# Recognition of a BMC domain protein by a minibinder

The target is a BMC domain-containing protein from Bacteroidetes bacterium HGW-Bacteroidetes-9, of the family that builds bacterial microcompartment shells. Its site comprises a strand edge, a neighboring helix and nearby loops. A 93-residue minibinder pairs its first strand with that edge and lays its second helix alongside. Every structure and binding effect described here is computed rather than measured.

Target sequence: MAVVESFSVVASIEAADIAAKTANVLINEIRLAVGMGGKSYIKMIGNIHEVEAAVKAAVMVIGDKGLLCKEVIIPSPHPEIKPYFIY

Starting binder: GPGDLYFDIKITFQPDENNPDEVKKDDFKGKKYLIIIDIKVKGKNKEKAKEFEKKFEEAIAEIPRTLPKDDDYLLNLLRKIYEKAEEFIKENN

Structure prediction before any mutation:
């Protein structure tokens, strides 16, 4: 599992699109804070090599804009840890 | 800004229970999924926030929750939701 968090809803939308197109992963959750600085995250699942490729693509899109907040790759099957930071 | 209304929108993609065996393979593209959209509007004016939640849910009710995926479905879905939320915010902020 992986989580990618950014400060821009638009950047996260583009990142979700490229992640799903780049690798065989499921984008299983997206969270958008519209109207409040735009903090957002995407969650994805798949085998570790596909998740790594998808995260790299997502991070490149968000990072090129200087909007990356956080990225985490979790090999373990338990997704109940905090998915994002609250300000 | 602070104190203004904003949207906290969570979109979850779940396997369609009626077709569960299409989800387990190495290919997630082209699979059928249920799309669950949870909307909360937040802000200092709780009554206005609840009004906007209901209006926004009505505005996005047309979006299908069980579509076959194509290459741009995710992008188009997310853009529609974002654009509607931005419209509602501009009308109030």
């Amino acid at each position: 599992m992986a989580v990618v968090e950014s400060f821009s809803v638009v950047a996260s939308i583009e990142a979700a699109d490229i992640a799903a197109k780049t690798a065989n992963v499921l984008i299983n959750e997206i969270r958008l804070a519209v109207g409040m600085g735009g903090k957002s995250y995407i969650k994805m699942i798949g085998n570790i090599h596909e998740v790594e490729a998808a995260v790299k693509a997502a991070v490149m899109v968000i990072g090129d804009k200087g909007l990356l907040c956080k990225e985490v790759i979790i090999p373990s099957p338990h997704p109940e840890i905090k998915p994002y930071f609250i300000y | 800004g602070p104190g203004d209304l904003y949207f906290d929108i969570k979109i979850t993609f779940q396997p369609d229970e009626n077709n569960p065996d299409e989800v387990k393979k190495d290919d997630f593209k082209g699979k059928k999924y249920l799309i669950i959209i949870d909307i909360k509007v937040k802000g200092k004016n709780k009554e206005k926030a609840k009004e906007f939640e209901k209006k926004f849910e009505e505005a996005i009710a047309e979006i299908p929750r069980t579509l076959p995926k194509d290459d741009d479905y995710l992008l188009n879905l997310l853009r529609k939701i974002y654009e509607k939320a931005e419209e509602f915010i501009k009308e109030n902020n």

Each mutant is made from, and compared with, the best design so far, called the reference.

## The paired strands and their surroundings

In the starting binder, Ile9 makes a backbone hydrogen bond with target Leu32, and Leu74 in the second helix rests on target Ala16. With I9Y + L74I, the binder is predicted to hold the target far less firmly. No reliable bound arrangement emerges. A bulky, polar tyrosine may fit poorly here, though either mutation could contribute.

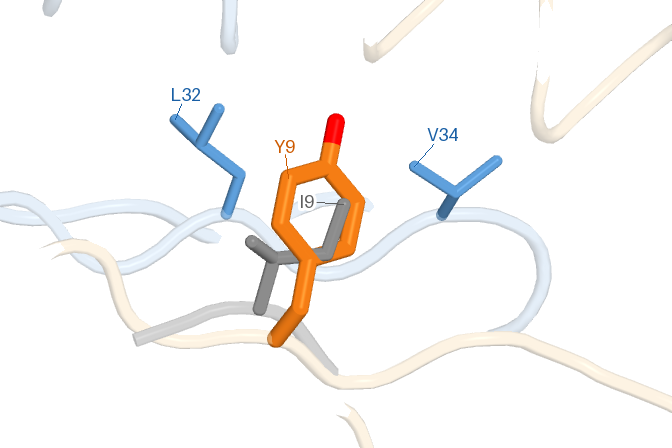
I9Y near target Leu32 and Val34, with the old side chain gray, the new one orange and target residues blue. Each close-up shows one of several predicted models, with close polar atoms joined by dashes; the discussion ignores those that don't recur across predictions.

I9F + K10V + T12Q changes Ile9 and two strand neighbors: Lys10 lies against target Glu29, and Thr12 grazes target Asn28 and Glu29. The prediction is a poorer binder than the reference. Phe9 adds contacts with target Leu32 and Val34, Val10 reaches target Arg31, and Gln12 hydrogen-bonds to target Glu29. These gains do not explain the decline.

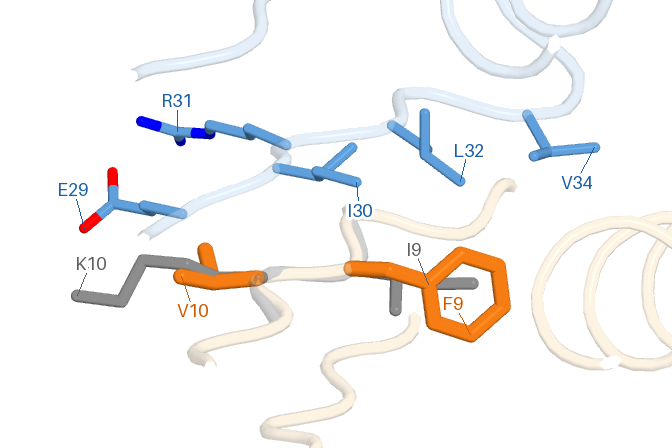
I9F and K10V beside target Glu29, Arg31, Leu32 and Val34.

Binder Phe7 bonds through its backbone to target Val34, loop residue Lys29 touches target Lys21, and Tyr33 in the second strand covers target Leu26. Against the reference, F7K + K29R + Y33D is computed to be much weaker. The backbone bond survives, but Arg29 and Asp33 disengage and nearby contacts rearrange. Replacing two aromatic rings with charges may undermine packing.

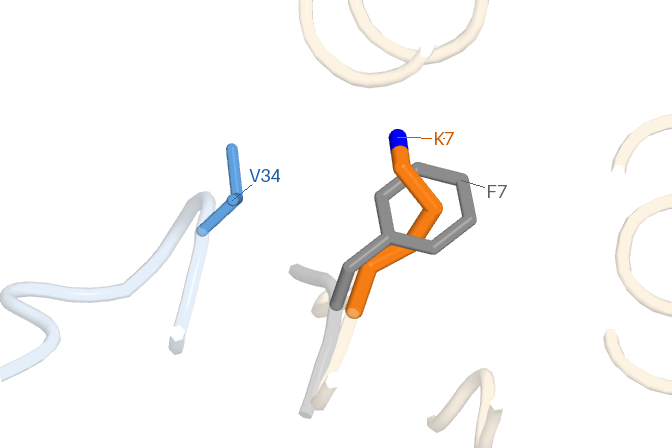
F7K beside target Val34.

K10R + D21Y alters the lysine facing target Glu29 and a loop aspartate with no lasting target contact. With these mutations, the binder is predicted to hold the target more firmly, and it replaces the starting design as the reference. Arg10 forms a salt bridge with target Glu29 despite the nearby positive charge of target Arg31. Binder Val23 gains contact with target Leu26, while binder Asp26 loses its bond to target Asn24. Since Tyr21 stays off the target, the salt bridge is the likelier cause, although neither mutation is tested alone.

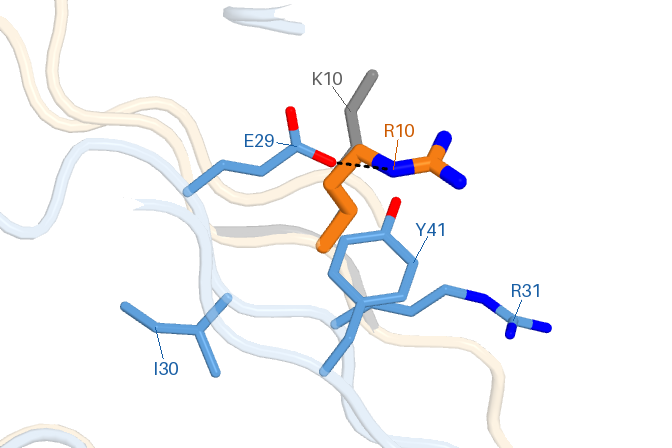
K10R among target Glu29, Ile30, Arg31 and Tyr41.

## The loop and the helical face

Asp26 in the binder's loop now only brushes target Asn24, while Leu74 sits against target Ala16 and Ile27. D26N + L74V is expected to give a poorer binder than the reference. Neither new residue keeps a stable contact, and the shorter valine probably cannot reach this nonpolar patch.

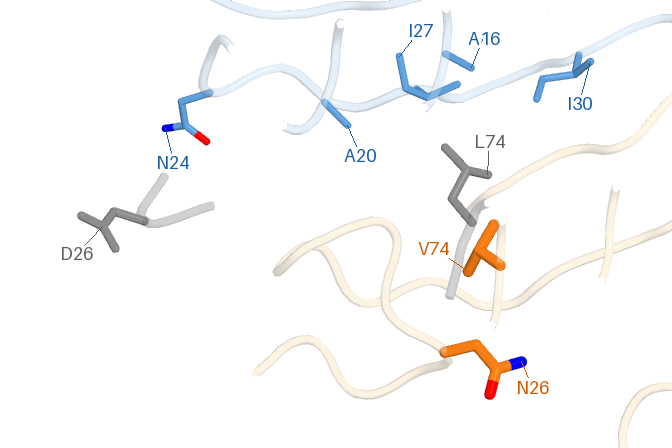
L74V and D26N with target Ala16, Asn24 and Ile27.

Binder Lys25 hydrogen-bonds to the backbone of target Lys21 and lies along target Ala23 and Asn24. Tyr33 meets target Leu26, and helix residue Arg79 skims target Ile13. Compared with the reference, K25E + Y33L + R79L is computed to be about equivalent, and it is not kept. The binder shifts: Glu25 disengages, Leu33 retains the tyrosine's partner and Leu79 settles on target Ile13. New nonpolar contact may offset the loop's losses.

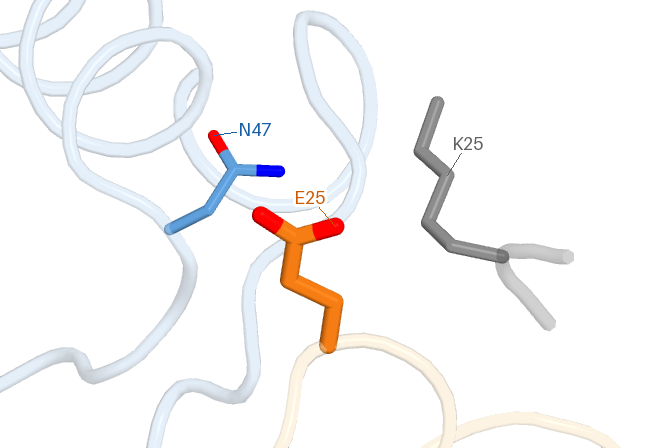
K25E near target Asn47, with the old binder superimposed on the new pose.

D8W + F28W + L78F enlarges three binder residues: strand Asp8, salt-bridged to target Arg31; loop Phe28, against target Val25 and Leu26; and helix Leu78, against target Ile13 and Ile30. This mutant is predicted to hold the target far less firmly. It cannot be placed with confidence, so crowding and the lost negative charge are only plausible explanations.

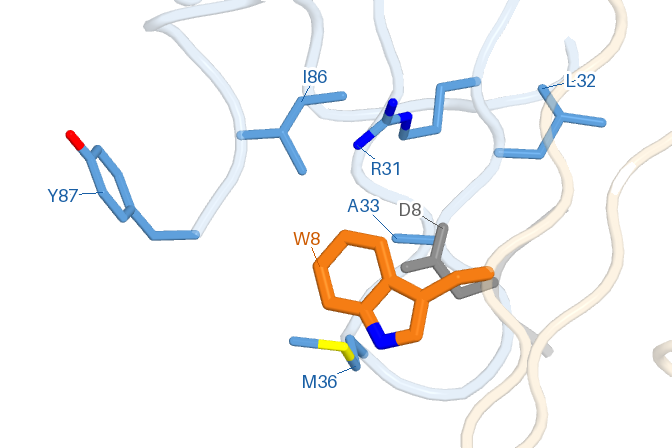
D8W near target Arg31, Ala33 and Met36.

## Around target Val34 and the target helix

Binder Phe7 pairs with the backbone of target Val34, and loop residue Asp72 forms a salt bridge with target Lys21 near the like-charged target Asp17. F7N + D72N is modelled as a far poorer binder than the reference. Asn7 keeps the backbone bond, while Asn72 reduces the salt bridge to a hydrogen bond. Losing either the charge pair or the aromatic ring could be costly.

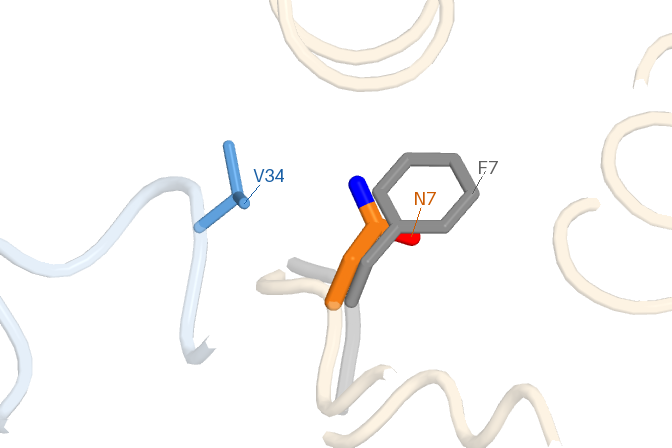
F7N beside target Val34.

F7W + D26A enlarges that same phenylalanine and trims the aspartate that brushes target Asn24. Against the reference, predicted binding is weaker. Trp7 adds side-chain contact with target Val34, but Ala26 holds nothing and binder Val23 leaves target Leu26. A looser loop may outweigh anything the larger ring offers.

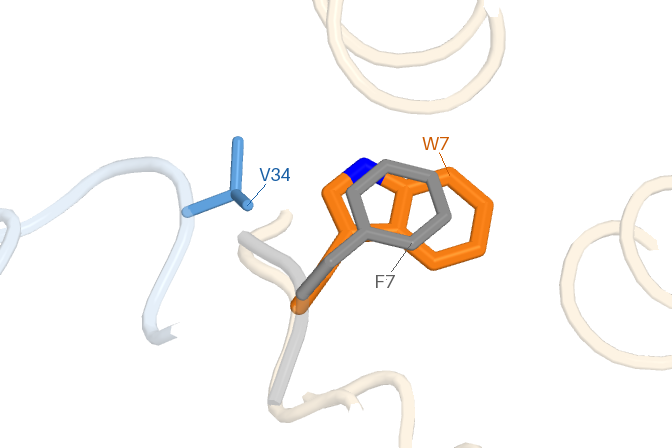
F7W beside target Val34.

Binder Tyr33 covers target Leu26, and Leu78 nestles against target Ile13 and Ile30. With Y33L + L78M, the binder is expected to hold the target less firmly. Met78 additionally reaches target Ala16, but Leu33 loses contact and binder Arg10 loses its salt bridge. Because Y33L also appears in an equivalent mutant, suspicion leans toward the flexible methionine, without proof.

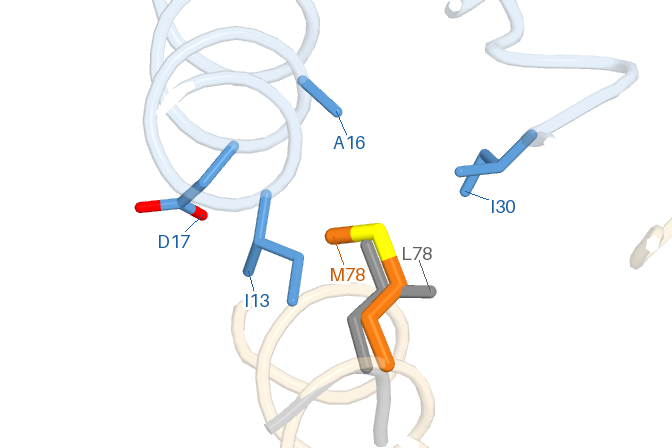
L78M among target Ile13, Ala16, Asp17 and Ile30.

Strand residue Phe13 touches target Asn28 and bonds to its backbone, Asp72 pairs with target Lys21, and helix residue Leu75 leans on target Asp17. F13H + D72E + L75Y is predicted to be a far poorer binder than the reference. Yet His13 adds a hydrogen bond to the backbone of target Ile27, Glu72 keeps the salt bridge, and Tyr75 reaches target Ile13. The contacts leave the loss unexplained, though burying polar groups may carry a cost.

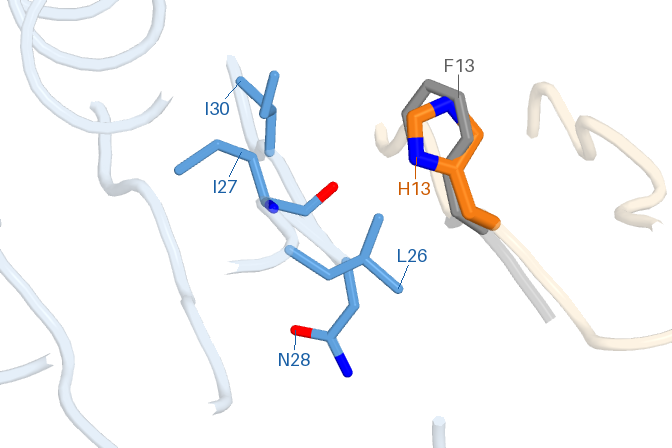
F13H near target Leu26, Ile27, Asn28 and Ile30.

## Along target Asn28 and Glu29

T12P + D26E + D27E changes lightly engaged binder residues: Thr12 near target Asn28 and Glu29, and two loop aspartates near target Asn24. Relative to the reference, computed binding is much weaker. Contacts change little, with Pro12 still peripheral, Glu26 free and Glu27 against target Asn24. Proline, which lacks an amide hydrogen and restricts the backbone, may strain the pairing strand.

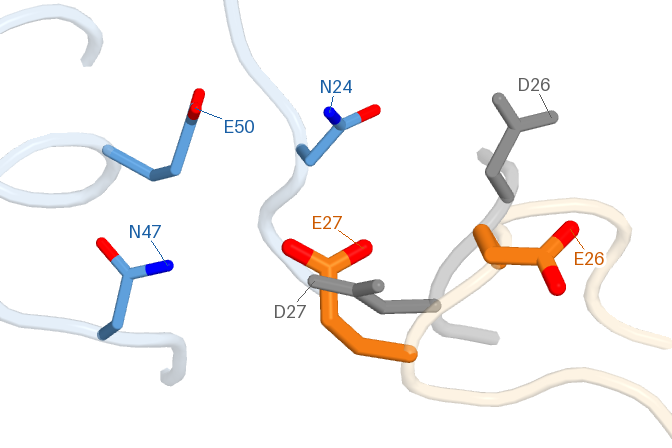
D27E and D26E with target Asn24, Asn47 and Glu50.

Binder Arg10 forms its salt bridge with target Glu29, and Leu75 touches target Asp17. With R10P + L75I, the modelled binder holds the target less firmly. Ile75 preserves its contact, whereas Pro10 scarcely reaches the target. The lost charge pair and a proline within the strand are both likely liabilities.

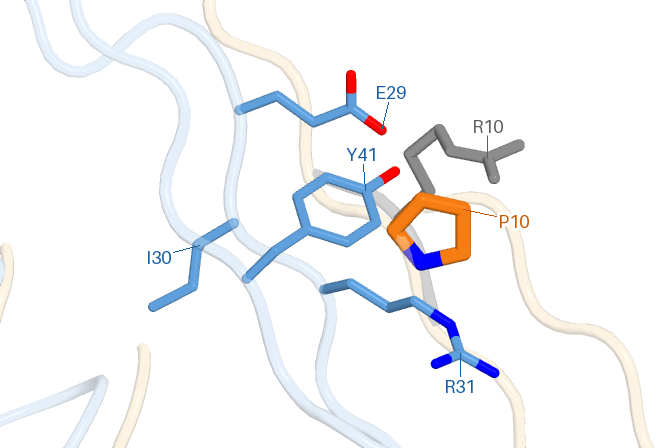
R10P opposite target Glu29, Ile30 and Arg31.

R10E + Y33M reverses the charge facing target Glu29 and replaces the ring over target Leu26. The prediction is a poorer binder than the reference. Met33 maintains its contact, but Glu10 now sets a negative charge beside target Glu29, probably exchanging attraction for repulsion.

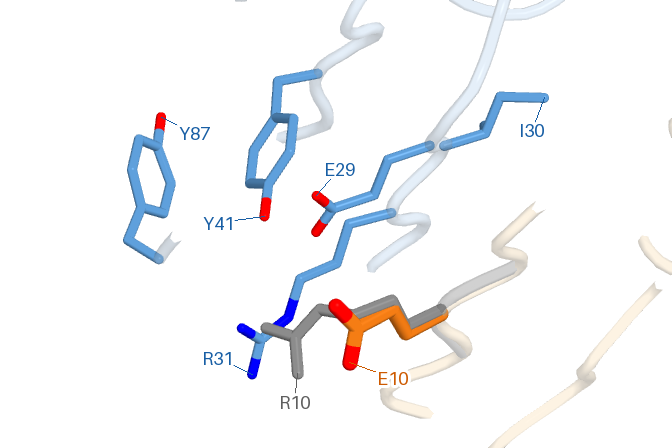
R10E with target Glu29, Arg31, Tyr41 and Tyr87.

R10E + L74F combines that reversal with a change to the leucine touching target Ala16 and Ile27. Against the reference, predicted binding is much weaker. Glu10 again faces a like charge, and Phe74 trades target Ile27 for Ile30. The steeper decline suggests that a ring fits poorly at position 74, although the two R10E mutants also differ at position 33.

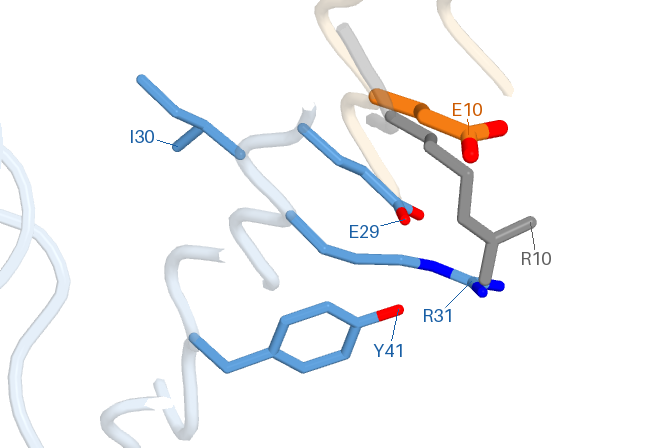
R10E with target Glu29, Ile30, Arg31 and Tyr41.

## Around target Leu26

Binder Lys25 lies along target Lys21, Ala23 and Asn24, while Leu74 spans target Ala16 and Ile27. With K25Y + L74I, the binder is computed to hold the target less firmly. Tyr25 moves to target Ala20 and Leu26 without the lysine's hydrogen bond, and Ile74 loses target Ala16. As with the other replacements at position 74, the result suggests that leucine's shape matters.

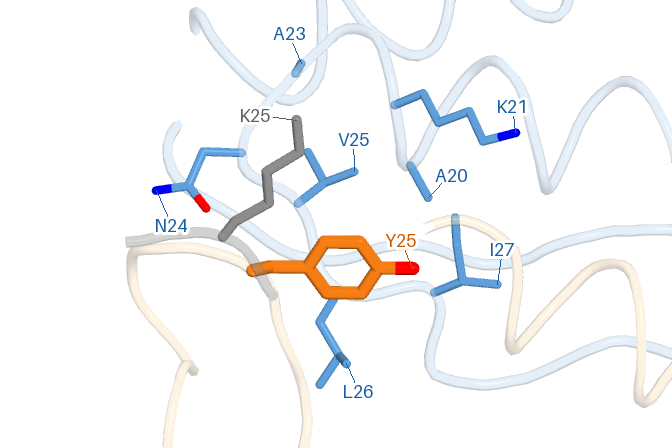
K25Y near target Ala20, Lys21, Asn24 and Leu26.

F13Y + K25D changes the phenylalanine against target Asn28 and the lysine bonded to the backbone of target Lys21. It is expected to give a far poorer binder than the reference. Tyr13 keeps its backbone bond and touches target Leu26, while Asp25 disengages. Since an acid at position 25 is tolerated in the K25E mutant, the added hydroxyl may be the larger problem, though it is not isolated.

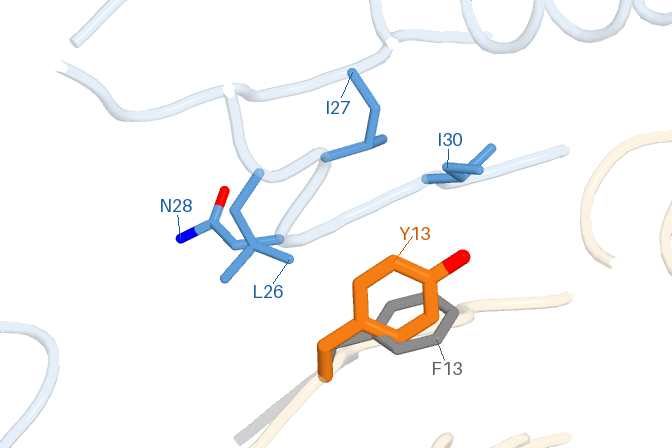
F13Y near target Leu26, Ile27, Asn28 and Ile30.

Binder Phe28 rests on target Val25 and Leu26, whereas Lys69 in a loop and Asn92 in the second helix have no lasting target contacts. Compared with the reference, F28Y + K69Q + N92D is predicted to be stronger, and it is kept. Tyr28 retains only target Leu26, Gln69 and Asp92 remain off the target, and binder Tyr6 gains contact with target Ala33. Binder Asp26 and Asp27 both hydrogen-bond to target Asn24 in this complex. A better-seated loop may contribute, but no single mutation can be credited.

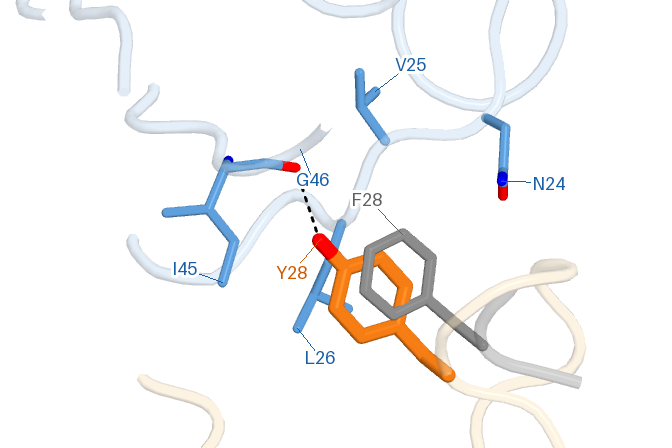
F28Y among target Asn24, Val25, Leu26, Ile45 and Gly46.

## The interface as a whole

The best design overall carries K10R + D21Y + F28Y + K69Q + N92D. Its interface is confidently modelled, and it is predicted to bind better than the start.

Final binder: GPGDLYFDIRITFQPDENNPYEVKKDDYKGKKYLIIIDIKVKGKNKEKAKEFEKKFEEAIAEIPRTLPQDDDYLLNLLRKIYEKAEEFIKEDN

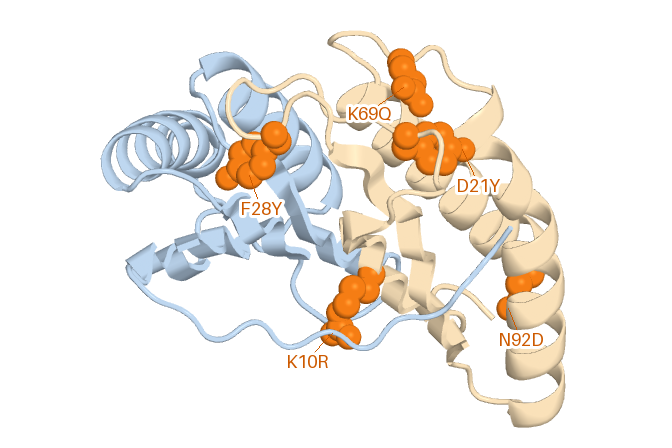
The final complex, with the target pale blue, the binder pale orange and side chains that differ from the start as orange spheres.

The predictions favor a regular strand whose Phe7, Ile9, Ile11 and Phe13 bond through the backbone to target Val34, Leu32, Ile30 and Asn28. Between these nonpolar residues they favor complementary charges: Asp8 for target Arg31 and Arg10 for target Glu29.

Along the target helix, the favored binder keeps leucines at 74, 75 and 78, Tyr82 over target Val9, Val10, Ile13 and Val34, and Asp72 opposite target Lys21. Its Val23, Tyr28 and Tyr33 gather around target Leu26, with polar loop residues engaging target Asn24.

Because the mutations come in groups, individual preferences remain inferences. The predictions disfavor designs with proline in the pairing strand, an acid at binder position 10, more polar residues at 7 or 13, rings at 9, or reshaped leucines in the helix, even when the mutant gains new contacts.